# Editing a minibinder against a metal-sensitive transcriptional regulator

The target was a metal-sensitive transcriptional regulator from the TACK group, or possibly one domain of it.

Target sequence: MTHHKLPEVEKRLAMIEGHIKGIRKMIADGKKYPEIVHQITAVRASLDGAMGLIIEDLVEGVSQAPHGKRKQATAELKDSLSTIL

Starting binder: DDDEKTMRLLRGLVSFFLFFRKSRRGTRELLLKVLDIINKFLDMMVNGNEEAAIAFGEEAVEEPEELVEE

Predicted structure:
Amino acid sequence: MTHHKLPEVEKRLAMIEGHIKGIRKMIADGKKYPEIVHQITAVRASLDGAMGLIIEDLVEGVSQAPHGKRKQATAELKDSLSTIL
Amino acid sequence: DDDEKTMRLLRGLVSFFLFFRKSRRGTRELLLKVLDIINKFLDMMVNGNEEAAIAFGEEAVEEPEELVEE
Repeated sequence: MTHHKLPEVEKRLAMIEGHIKGIRKMIADGKKYPEIVHQITAVRASLDGAMGLIIEDLVEGVSQAPHGKRKQATAELKDSLSTIL
Repeated sequence: DDDEKTMRLLRGLVSFFLFFRKSRRGTRELLLKVLDIINKFLDMMVNGNEEAAIAFGEEAVEEPEELVEE
């Protein structure tokens, strides 16, 4: 299986972690709900981006799968697409 | 050659799915239609129906306007 996007996924998840910590600080600082909703929405979009990279790697995994492993690779892609719907 | 074409079509279909999901241009119903197309394509490909998969995928990619309701 290929994992060409894994370092970028990890980097994005680290940035998201810091972003979430910032949201928790906003709550502690008494920021208003609309500001917090805006930031949570941005985190959701960032997670969607990270998931998109993983999906792209799953597609490449189908391309690179050995003859006997393509069925499993496609099953993993199908499951992931259904999950992120 | 057929394998390369098949994978190019799969990448295109998945890219459509991710784009509509991210952009909020499609409804959940549209996303389900695109997912169904992808699932059928993958089933044809895995079951050795590569010629059928290519024909199916080319038709789906060539008529994307039916998948977008704007």

Every structure and outcome described here was computed, and none came from a measurement.

## Candidate 1: p.Asp1Ser, p.Phe17Tyr, p.Leu31Lys

In the starting binder, Phe17 on helix 1 rested against the target's Leu81, Ile84 and Leu85. Binder Leu31 on helix 2 also met Leu85, while Asp1 had no lasting partner.

The modelled interface improved, and this candidate became the reference. Tyr17 kept the ring's packing and added a hydrogen bond to the backbone of target Leu81. Lys31 only grazed Leu85, and Ser1 stayed free. The new bond may have helped, though its effect was not isolated.

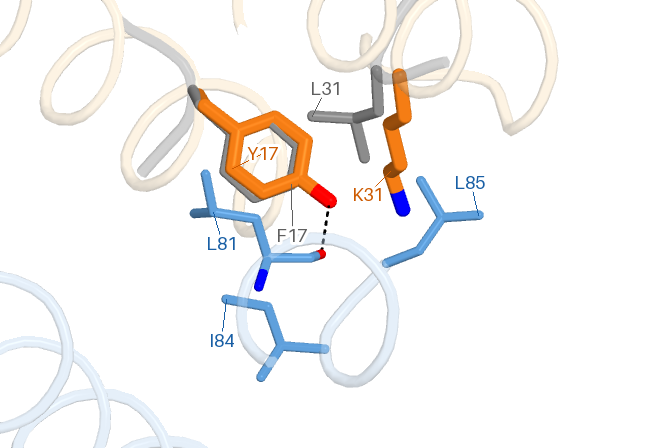
The edits p.Phe17Tyr and p.Leu31Lys, with old side chains in gray, new ones in orange, and target Leu81, Ile84 and Leu85 in blue. Each close-up shows one of several predicted models, with close polar atoms joined by dashes; the text goes by what most predictions agree on, which may be fewer bonds.

## Candidate 2: p.Arg21Leu, p.Lys31Met, p.Val46Glu

Binder Arg21 on helix 1 formed a salt bridge with target Asp48 and lay against Ile84, hydrogen-bonding to its backbone. On helix 2, Lys31 skimmed target Leu85, and Val46 touched Lys71 and Thr74.

This candidate was less likely to bind, by the model. Met31 settled against Leu85 and Glu46 kept valine's partners, but Leu21 retained only the packing. Losing arginine's polar bonds was a plausible cause.

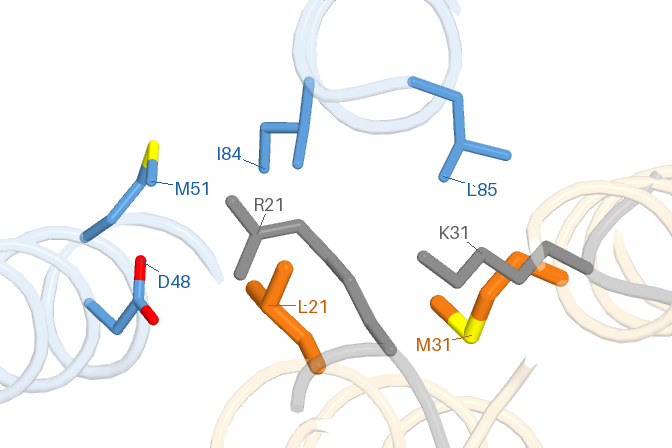
The edits p.Arg21Leu and p.Lys31Met near target Asp48, Ile84 and Leu85.

## Candidate 3: p.Lys31Ile, p.Ile38Val

Both helix 2 residues sat at the edge of the interface, Lys31 brushing target Leu85 and Ile38 brushing Leu81.

The modelled interface deteriorated sharply, leaving no reliable placement for the binder. Such slight original contacts do not explain so large a loss.

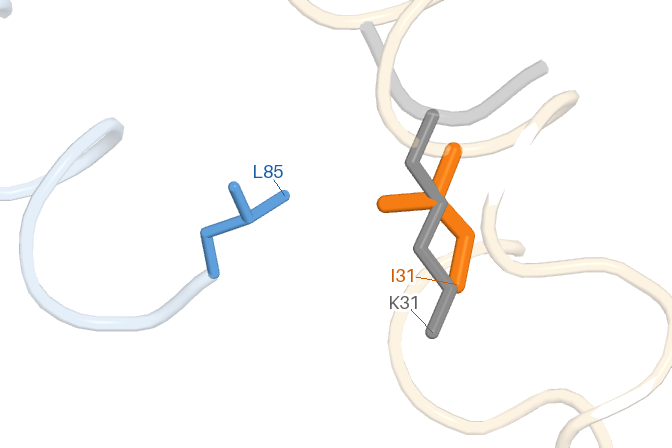
The edit p.Lys31Ile beside target Leu85.

## Candidate 4: p.Leu18Ala, p.Leu32Ser

Binder Leu18 on helix 1 leaned on target Ile55, and Leu32 on helix 2 leaned on Leu85.

A much weaker binder was expected, and its position on the target was uncertain. Shortening both leucines probably removed hydrophobic surface that supported the interface or the binder's own fold.

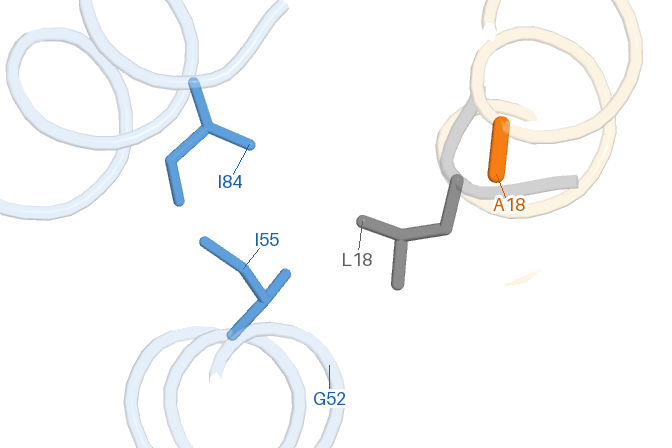
The edit p.Leu18Ala with target Gly52, Ile55 and Ile84.

## Candidate 5: p.Arg11Asn, p.Arg21Met

These helix 1 arginines paired with acidic target residues, Arg11 with Glu60 and Arg21 with Asp48. Arg21 also held the backbone of target Ile84.

The modelled interface deteriorated. Asn11 hardly reached target Val59, and Met21 lay against Leu85. Neither neutral side chain could form a salt bridge, which likely accounted for the decline.

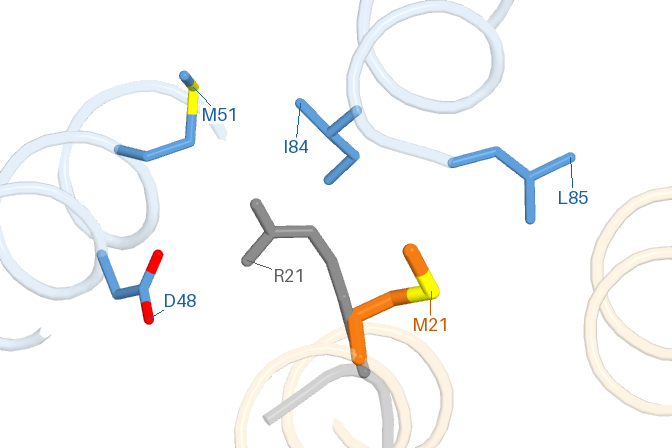
The edit p.Arg21Met among target Asp48, Met51, Ile84 and Leu85.

## Candidate 6: p.Arg11Leu, p.Val14Glu, p.Met45Ser

On helix 1, Arg11 paired with target Glu60, and Val14 nestled against Val59 and Leu81. Met45 on helix 2 covered target Val62.

By the model, binding became far less likely, and no dependable pose emerged. Placing a charged glutamate against hydrophobic residues was probably costly, although the other edits could also have contributed.

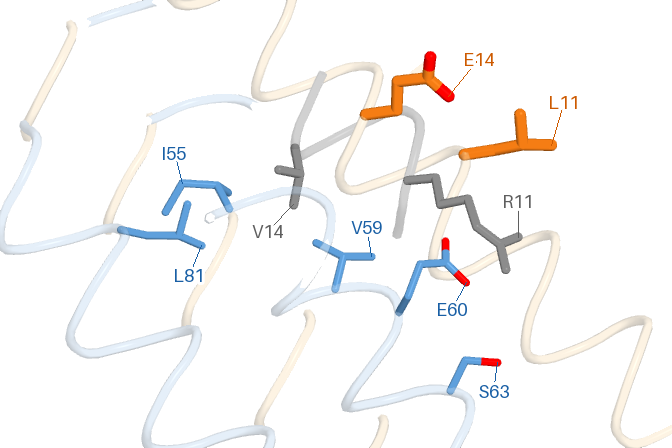
The edits p.Val14Glu and p.Arg11Leu, overlaid on the reference pose near target Val59, Glu60 and Leu81.

## Candidate 7: p.Tyr17Phe, p.Arg21Ala

Binder Tyr17 and Arg21 hydrogen-bonded to the target backbone at Leu81 and Ile84 respectively, and Arg21 also paired with Asp48.

This candidate was expected to be a much weaker binder. Phe17 preserved the ring's packing, but Ala21 scarcely reached Ile84, and the polar bonds of both positions vanished. The binder may have lost its hold on the target's C-terminal end.

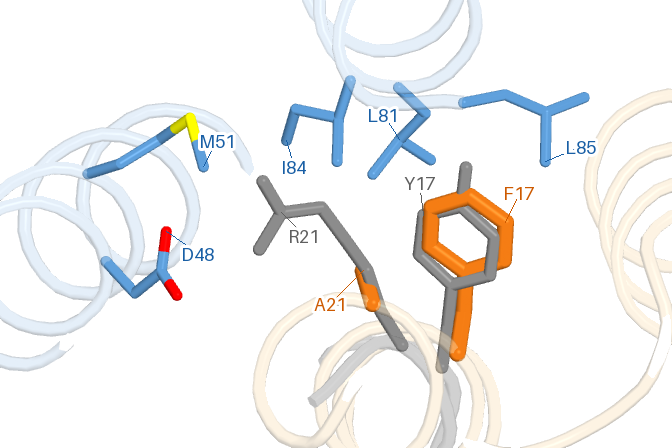
The edits p.Tyr17Phe and p.Arg21Ala with target Asp48, Leu81 and Ile84.

## Candidate 8: p.Leu35Thr, p.Asp43Glu

On helix 2, Leu35 pressed against target Leu81 and Ser82, while Asp43 formed a salt bridge with Lys78.

The modelled interface deteriorated severely, and the binder could not be placed with confidence. Threonine is shorter than leucine and less suited to helices, making it a suspect. Glutamate kept the charge, but its extra length may also have mattered.

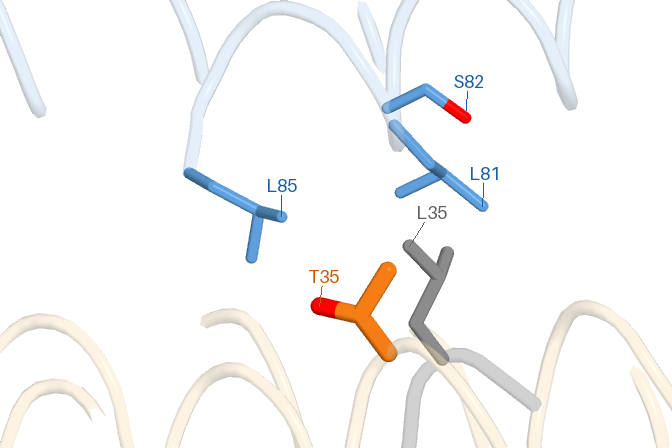
The edit p.Leu35Thr near target Leu81, Ser82 and Leu85.

## Candidate 9: p.Tyr17Ser, p.Arg28Phe

Binder Tyr17 spanned target Leu81, Ile84 and Leu85, whereas Arg28 on helix 2 just brushed Leu85.

The model made this candidate far less likely to bind and gave no trustworthy arrangement. Serine has a hydroxyl too, but was probably too small to replace the ring against this hydrophobic patch.

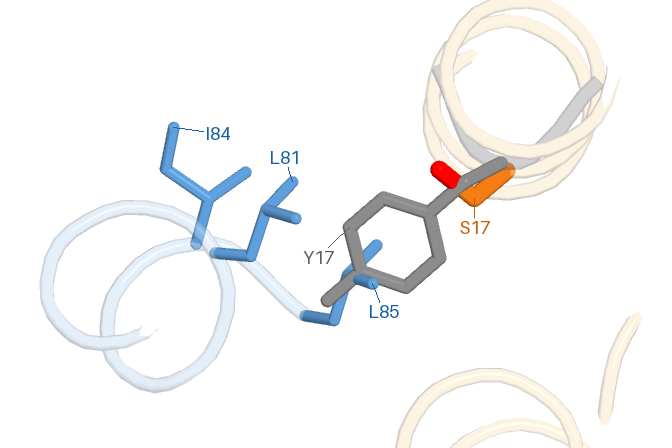
The edit p.Tyr17Ser facing target Leu81, Ile84 and Leu85.

## Candidate 10: p.Leu10Tyr, p.Asp43Glu

Binder Leu10 on helix 1 fitted against target Val59 and Leu77, and Asp43 paired with target Lys78.

The prediction was for a much weaker binder, with no settled pose. Tyrosine may have been too bulky for leucine's place. However, p.Asp43Glu also appeared in candidate 8 and could have contributed to both losses.

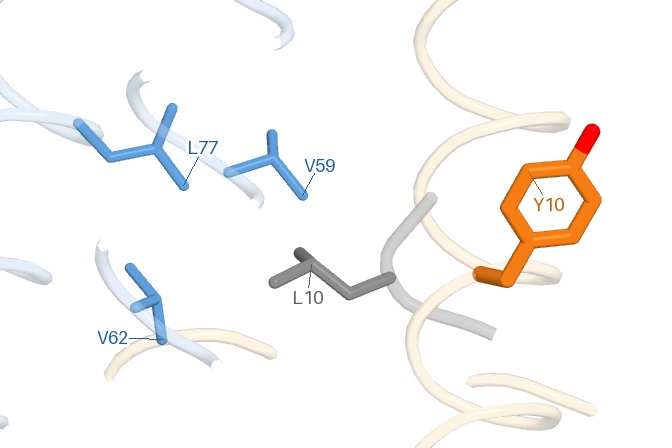
The edit p.Leu10Tyr, overlaid on the reference pose with target Val59, Val62 and Leu77.

## Candidate 11: p.Asp3Trp, p.Leu30Asp

Early in helix 1, Asp3 made a salt bridge with target Arg70. Leu30 on helix 2 had no regular target contact.

This candidate was more likely to bind, by the model, and became the reference. Trp3 spread over target Val62, Ser63 and Arg70 and hydrogen-bonded to the Ser63 backbone, while Asp30 stayed off the interface. The broad ring plausibly offered more than the salt bridge had, though an indirect effect of Asp30 remained possible.

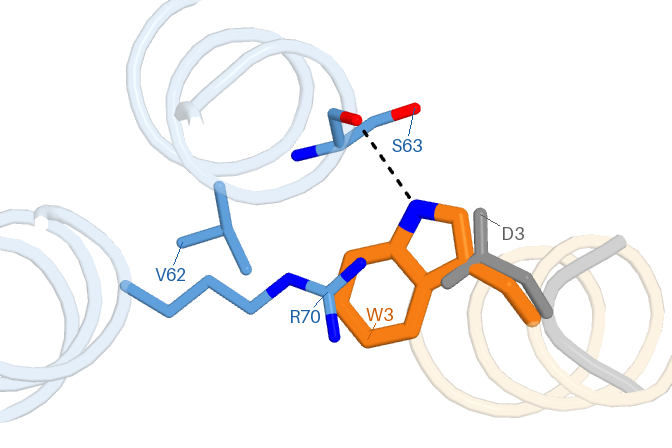
The edit p.Asp3Trp beside target Val62, Ser63 and Arg70.

## Candidate 12: p.Leu18Phe, p.Arg24Ile, p.Asn39Asp

Binder Leu18 touched target Ile55, and Asn39 on helix 2 touched Lys78. Arg24, in a binder loop, sat near the similarly charged target Arg44.

The modelled interface deteriorated greatly. Phe18 reached target Met51, Gly52 and Ile55, Ile24 grazed Thr41, and Asp39 gained a salt bridge with Lys78. Elsewhere, binder Leu10 lost target Leu77, and Val14 lost Val59 and Leu81. The larger ring may have levered helix 1 out of place.

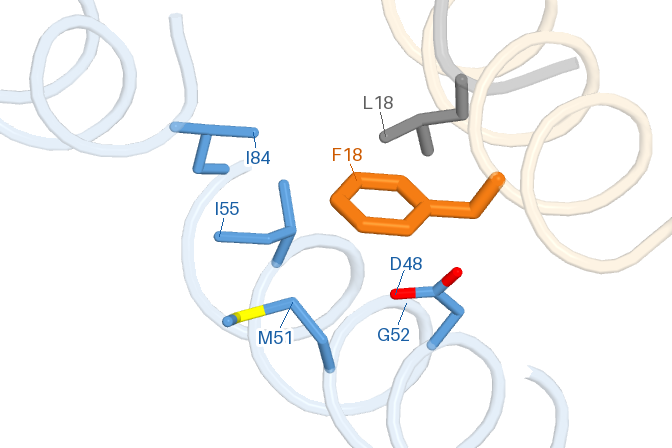
The edit p.Leu18Phe among target Met51, Gly52 and Ile55.

## Candidate 13: p.Gly12Lys, p.Lys22Ala

Both positions lay on helix 1, where Gly12 had no persistent target partner and Lys22 rested against target Asp48.

A stronger binder was expected, and this became the reference. Lys12 remained off the interface and Ala22 still touched Asp48, so these contacts do not explain the gain. Replacing a flexible glycine may have steadied the helix.

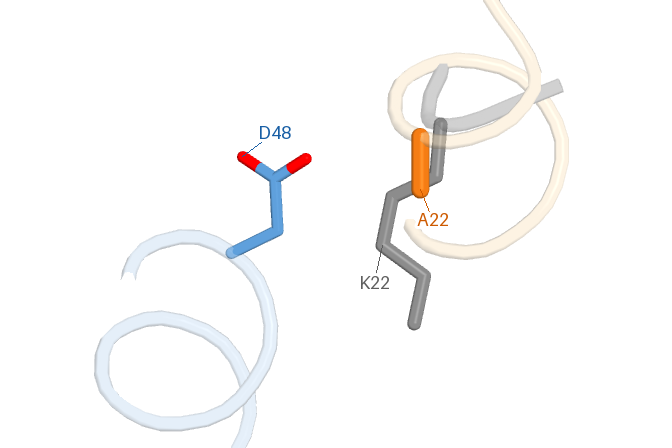
The edit p.Lys22Ala next to target Asp48.

## Candidate 14: p.Arg28Asn, p.Leu35Phe

In the new reference, binder Arg28 lay against target Leu85, and Leu35 against Leu81 and Ser82.

Binding was far less likely, by the model. Phe35 added Leu85 to its partners, but Asn28 left the interface, and binder Val14, Lys31 and Asn39 each lost packing. Together with candidate 8, this suggested that position 35 suited a side chain of leucine's size.

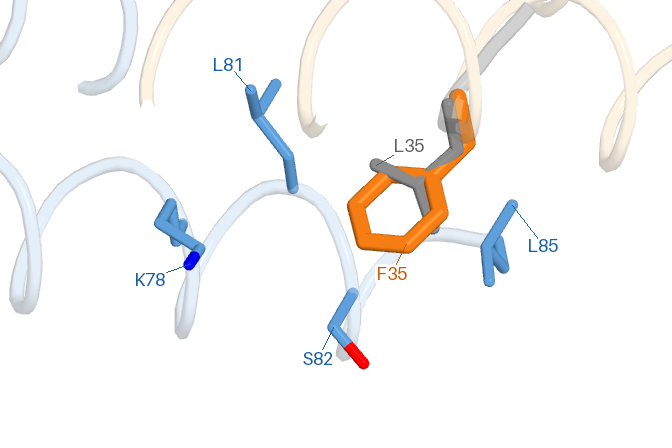
The edit p.Leu35Phe with target Leu81, Ser82 and Leu85.

## Candidate 15: p.Tyr17Phe, p.Asn39Phe, p.Glu70Gln

Binder Tyr17 touched target Leu81 and Ile84 and bonded to the Leu81 backbone. Asn39 met target Lys78, while the binder's terminal Glu70 was unengaged.

The modelled interface held about level, and the reference stayed. Phe17 lost the hydrogen bond but reached target Leu85, Phe39 met Lys78 and Leu81, and Gln70 remained free. Either the new packing compensated, or tyrosine's hydroxyl mattered little here.

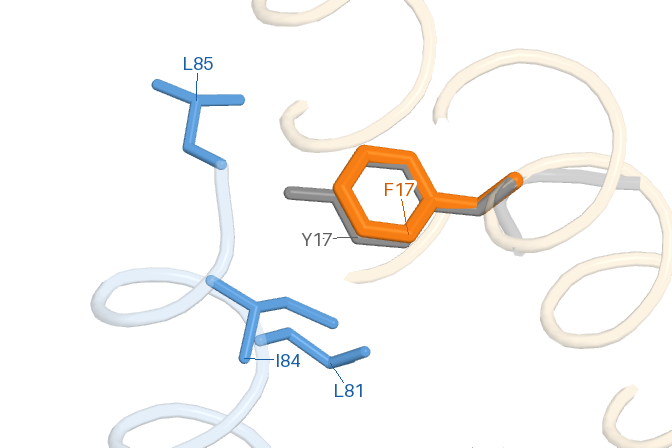
The edit p.Tyr17Phe against target Leu81, Ile84 and Leu85.

## Candidate 16: p.Thr27Ser, p.Glu69Ala

Thr27 and Glu69 occupied binder loops without any sustained target contact.

This candidate was about as likely to bind as the reference, by the model, and was not kept. Neither new residue engaged the target, which probably explained the tolerance.

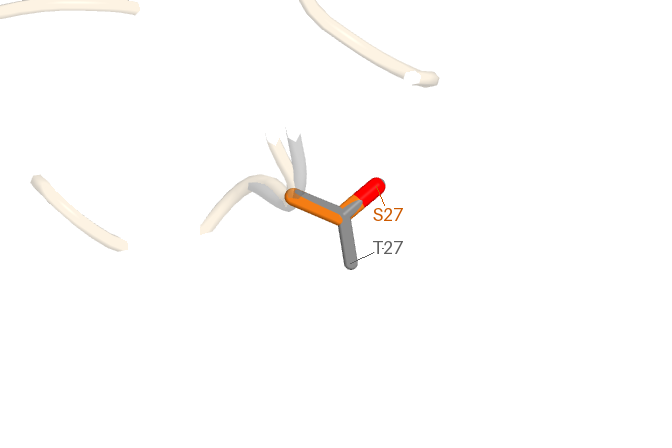
The edit p.Thr27Ser, with no target residue near enough to draw.

## Candidate 17: p.Lys5Glu, p.Leu32Glu

Lys5 on helix 1 had no stable target partner, while binder Leu32 touched target Leu85.

Expected binding strength was essentially unchanged, so the reference remained. Glu5 stayed free, and Glu32 still lay against Leu85. Glutamate's carbon stem apparently supplied enough packing, hinting that p.Leu18Ala was the costlier edit in candidate 4.

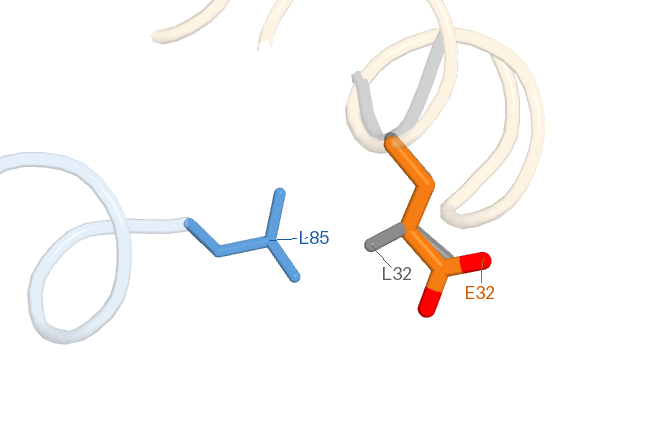
The edit p.Leu32Glu beside target Leu85.

## Candidate 18: p.Ile38Leu, p.Asp43Ser

Binder Ile38 made only glancing contact with target Leu81, and Asp43 held its salt bridge with Lys78.

The modelled interface deteriorated markedly. Leu38 now sat against Leu81, but Ser43 hardly reached Lys78, and binder Trp3 lost its hold on target Ser63. Removing the negative charge opposite Lys78 was a likely cost, though Leu38 might also have shifted the fit.

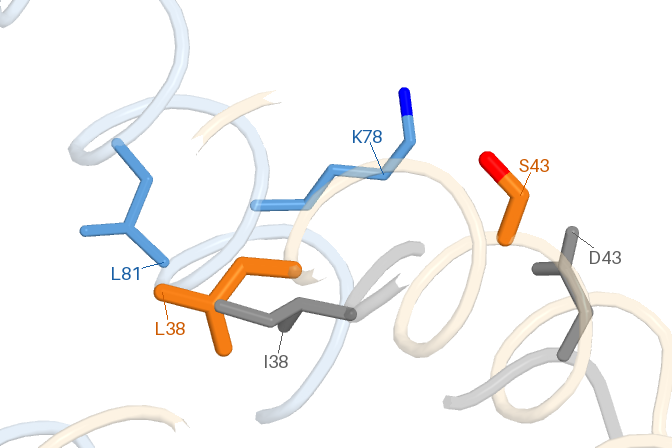
The edits p.Asp43Ser and p.Ile38Leu near target Lys78 and Leu81.

## Candidate 19: p.Trp3Tyr, p.Arg24Ala

Binder Trp3 covered target Val62, Ser63 and Arg70. In this reference, binder Arg24 touched target Arg44 and formed a salt bridge with Asp48.

The candidate was expected to be a far weaker binder. Tyr3 hydrogen-bonded to the backbones of Val62 and Ser63, but both it and binder Met45 lacked packing against Val62. Ala24 left the interface, although binder Arg21 took over the Asp48 bridge. The smaller ring, the missing arginine or both could have been responsible.

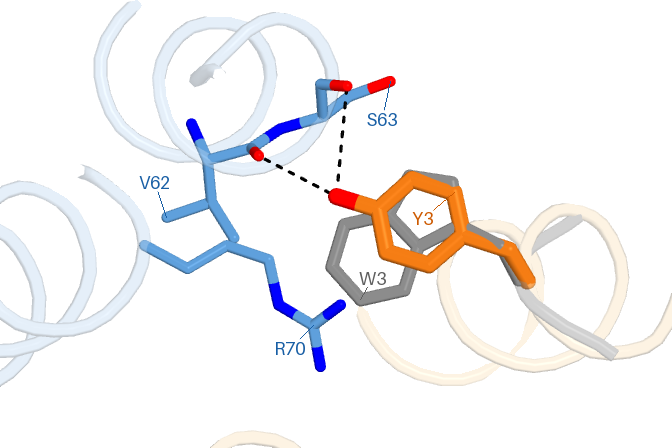
The edit p.Trp3Tyr with target Val62, Ser63 and Arg70.

## The final design

Candidate 13 was the best overall, with a confidently predicted interface, and was far more likely to bind than the start, by the model. It carried p.Asp1Ser, p.Asp3Trp, p.Gly12Lys, p.Phe17Tyr, p.Lys22Ala, p.Leu30Asp and p.Leu31Lys.

Final binder: SDWEKTMRLLRKLVSFYLFFRASRRGTREDKLKVLDIINKFLDMMVNGNEEAAIAFGEEAVEEPEELVEE

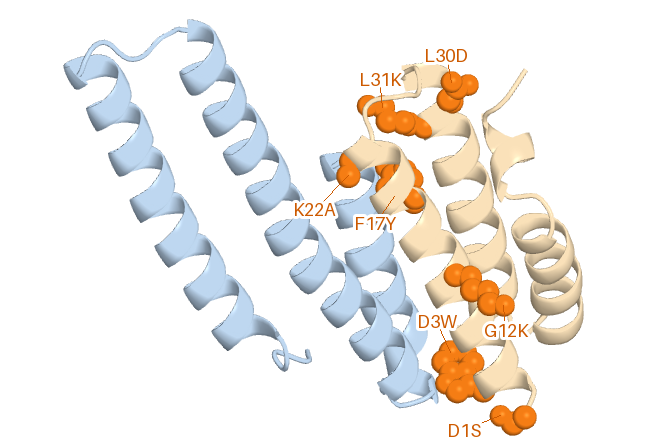
The final complex, with the target in pale blue, the binder in pale orange and side chains that differ from the start as orange spheres.

## What this target wants from a binder

The predictions favored two helices presenting a closely fitted hydrophobic face. Binder Leu10, Val14, Leu18, Leu35 and Leu42 supplied aliphatic side chains for target Ile55, Val59, Leu77 and Leu81. Aromatic rings suited the ends of that face: tryptophan at position 3, against target Val62, Ser63 and Arg70, and tyrosine or phenylalanine at 17, against Leu81 and Ile84.

Around this core, the favored designs kept arginine at 11 for target Glu60, arginines at 21 and 24 for the Ile84 backbone and Asp48, and aspartate at 43 for Lys78. Binder positions 5, 27, 32, 69 and 70 appeared more forgiving.

Because edits always came in groups, the lessons for single positions are inferences. With that caution, the predictions argued against shrinking, enlarging or charging the central aliphatic residues, removing the ring at 17, or giving up the charged side chains at 11, 21, 24 and 43.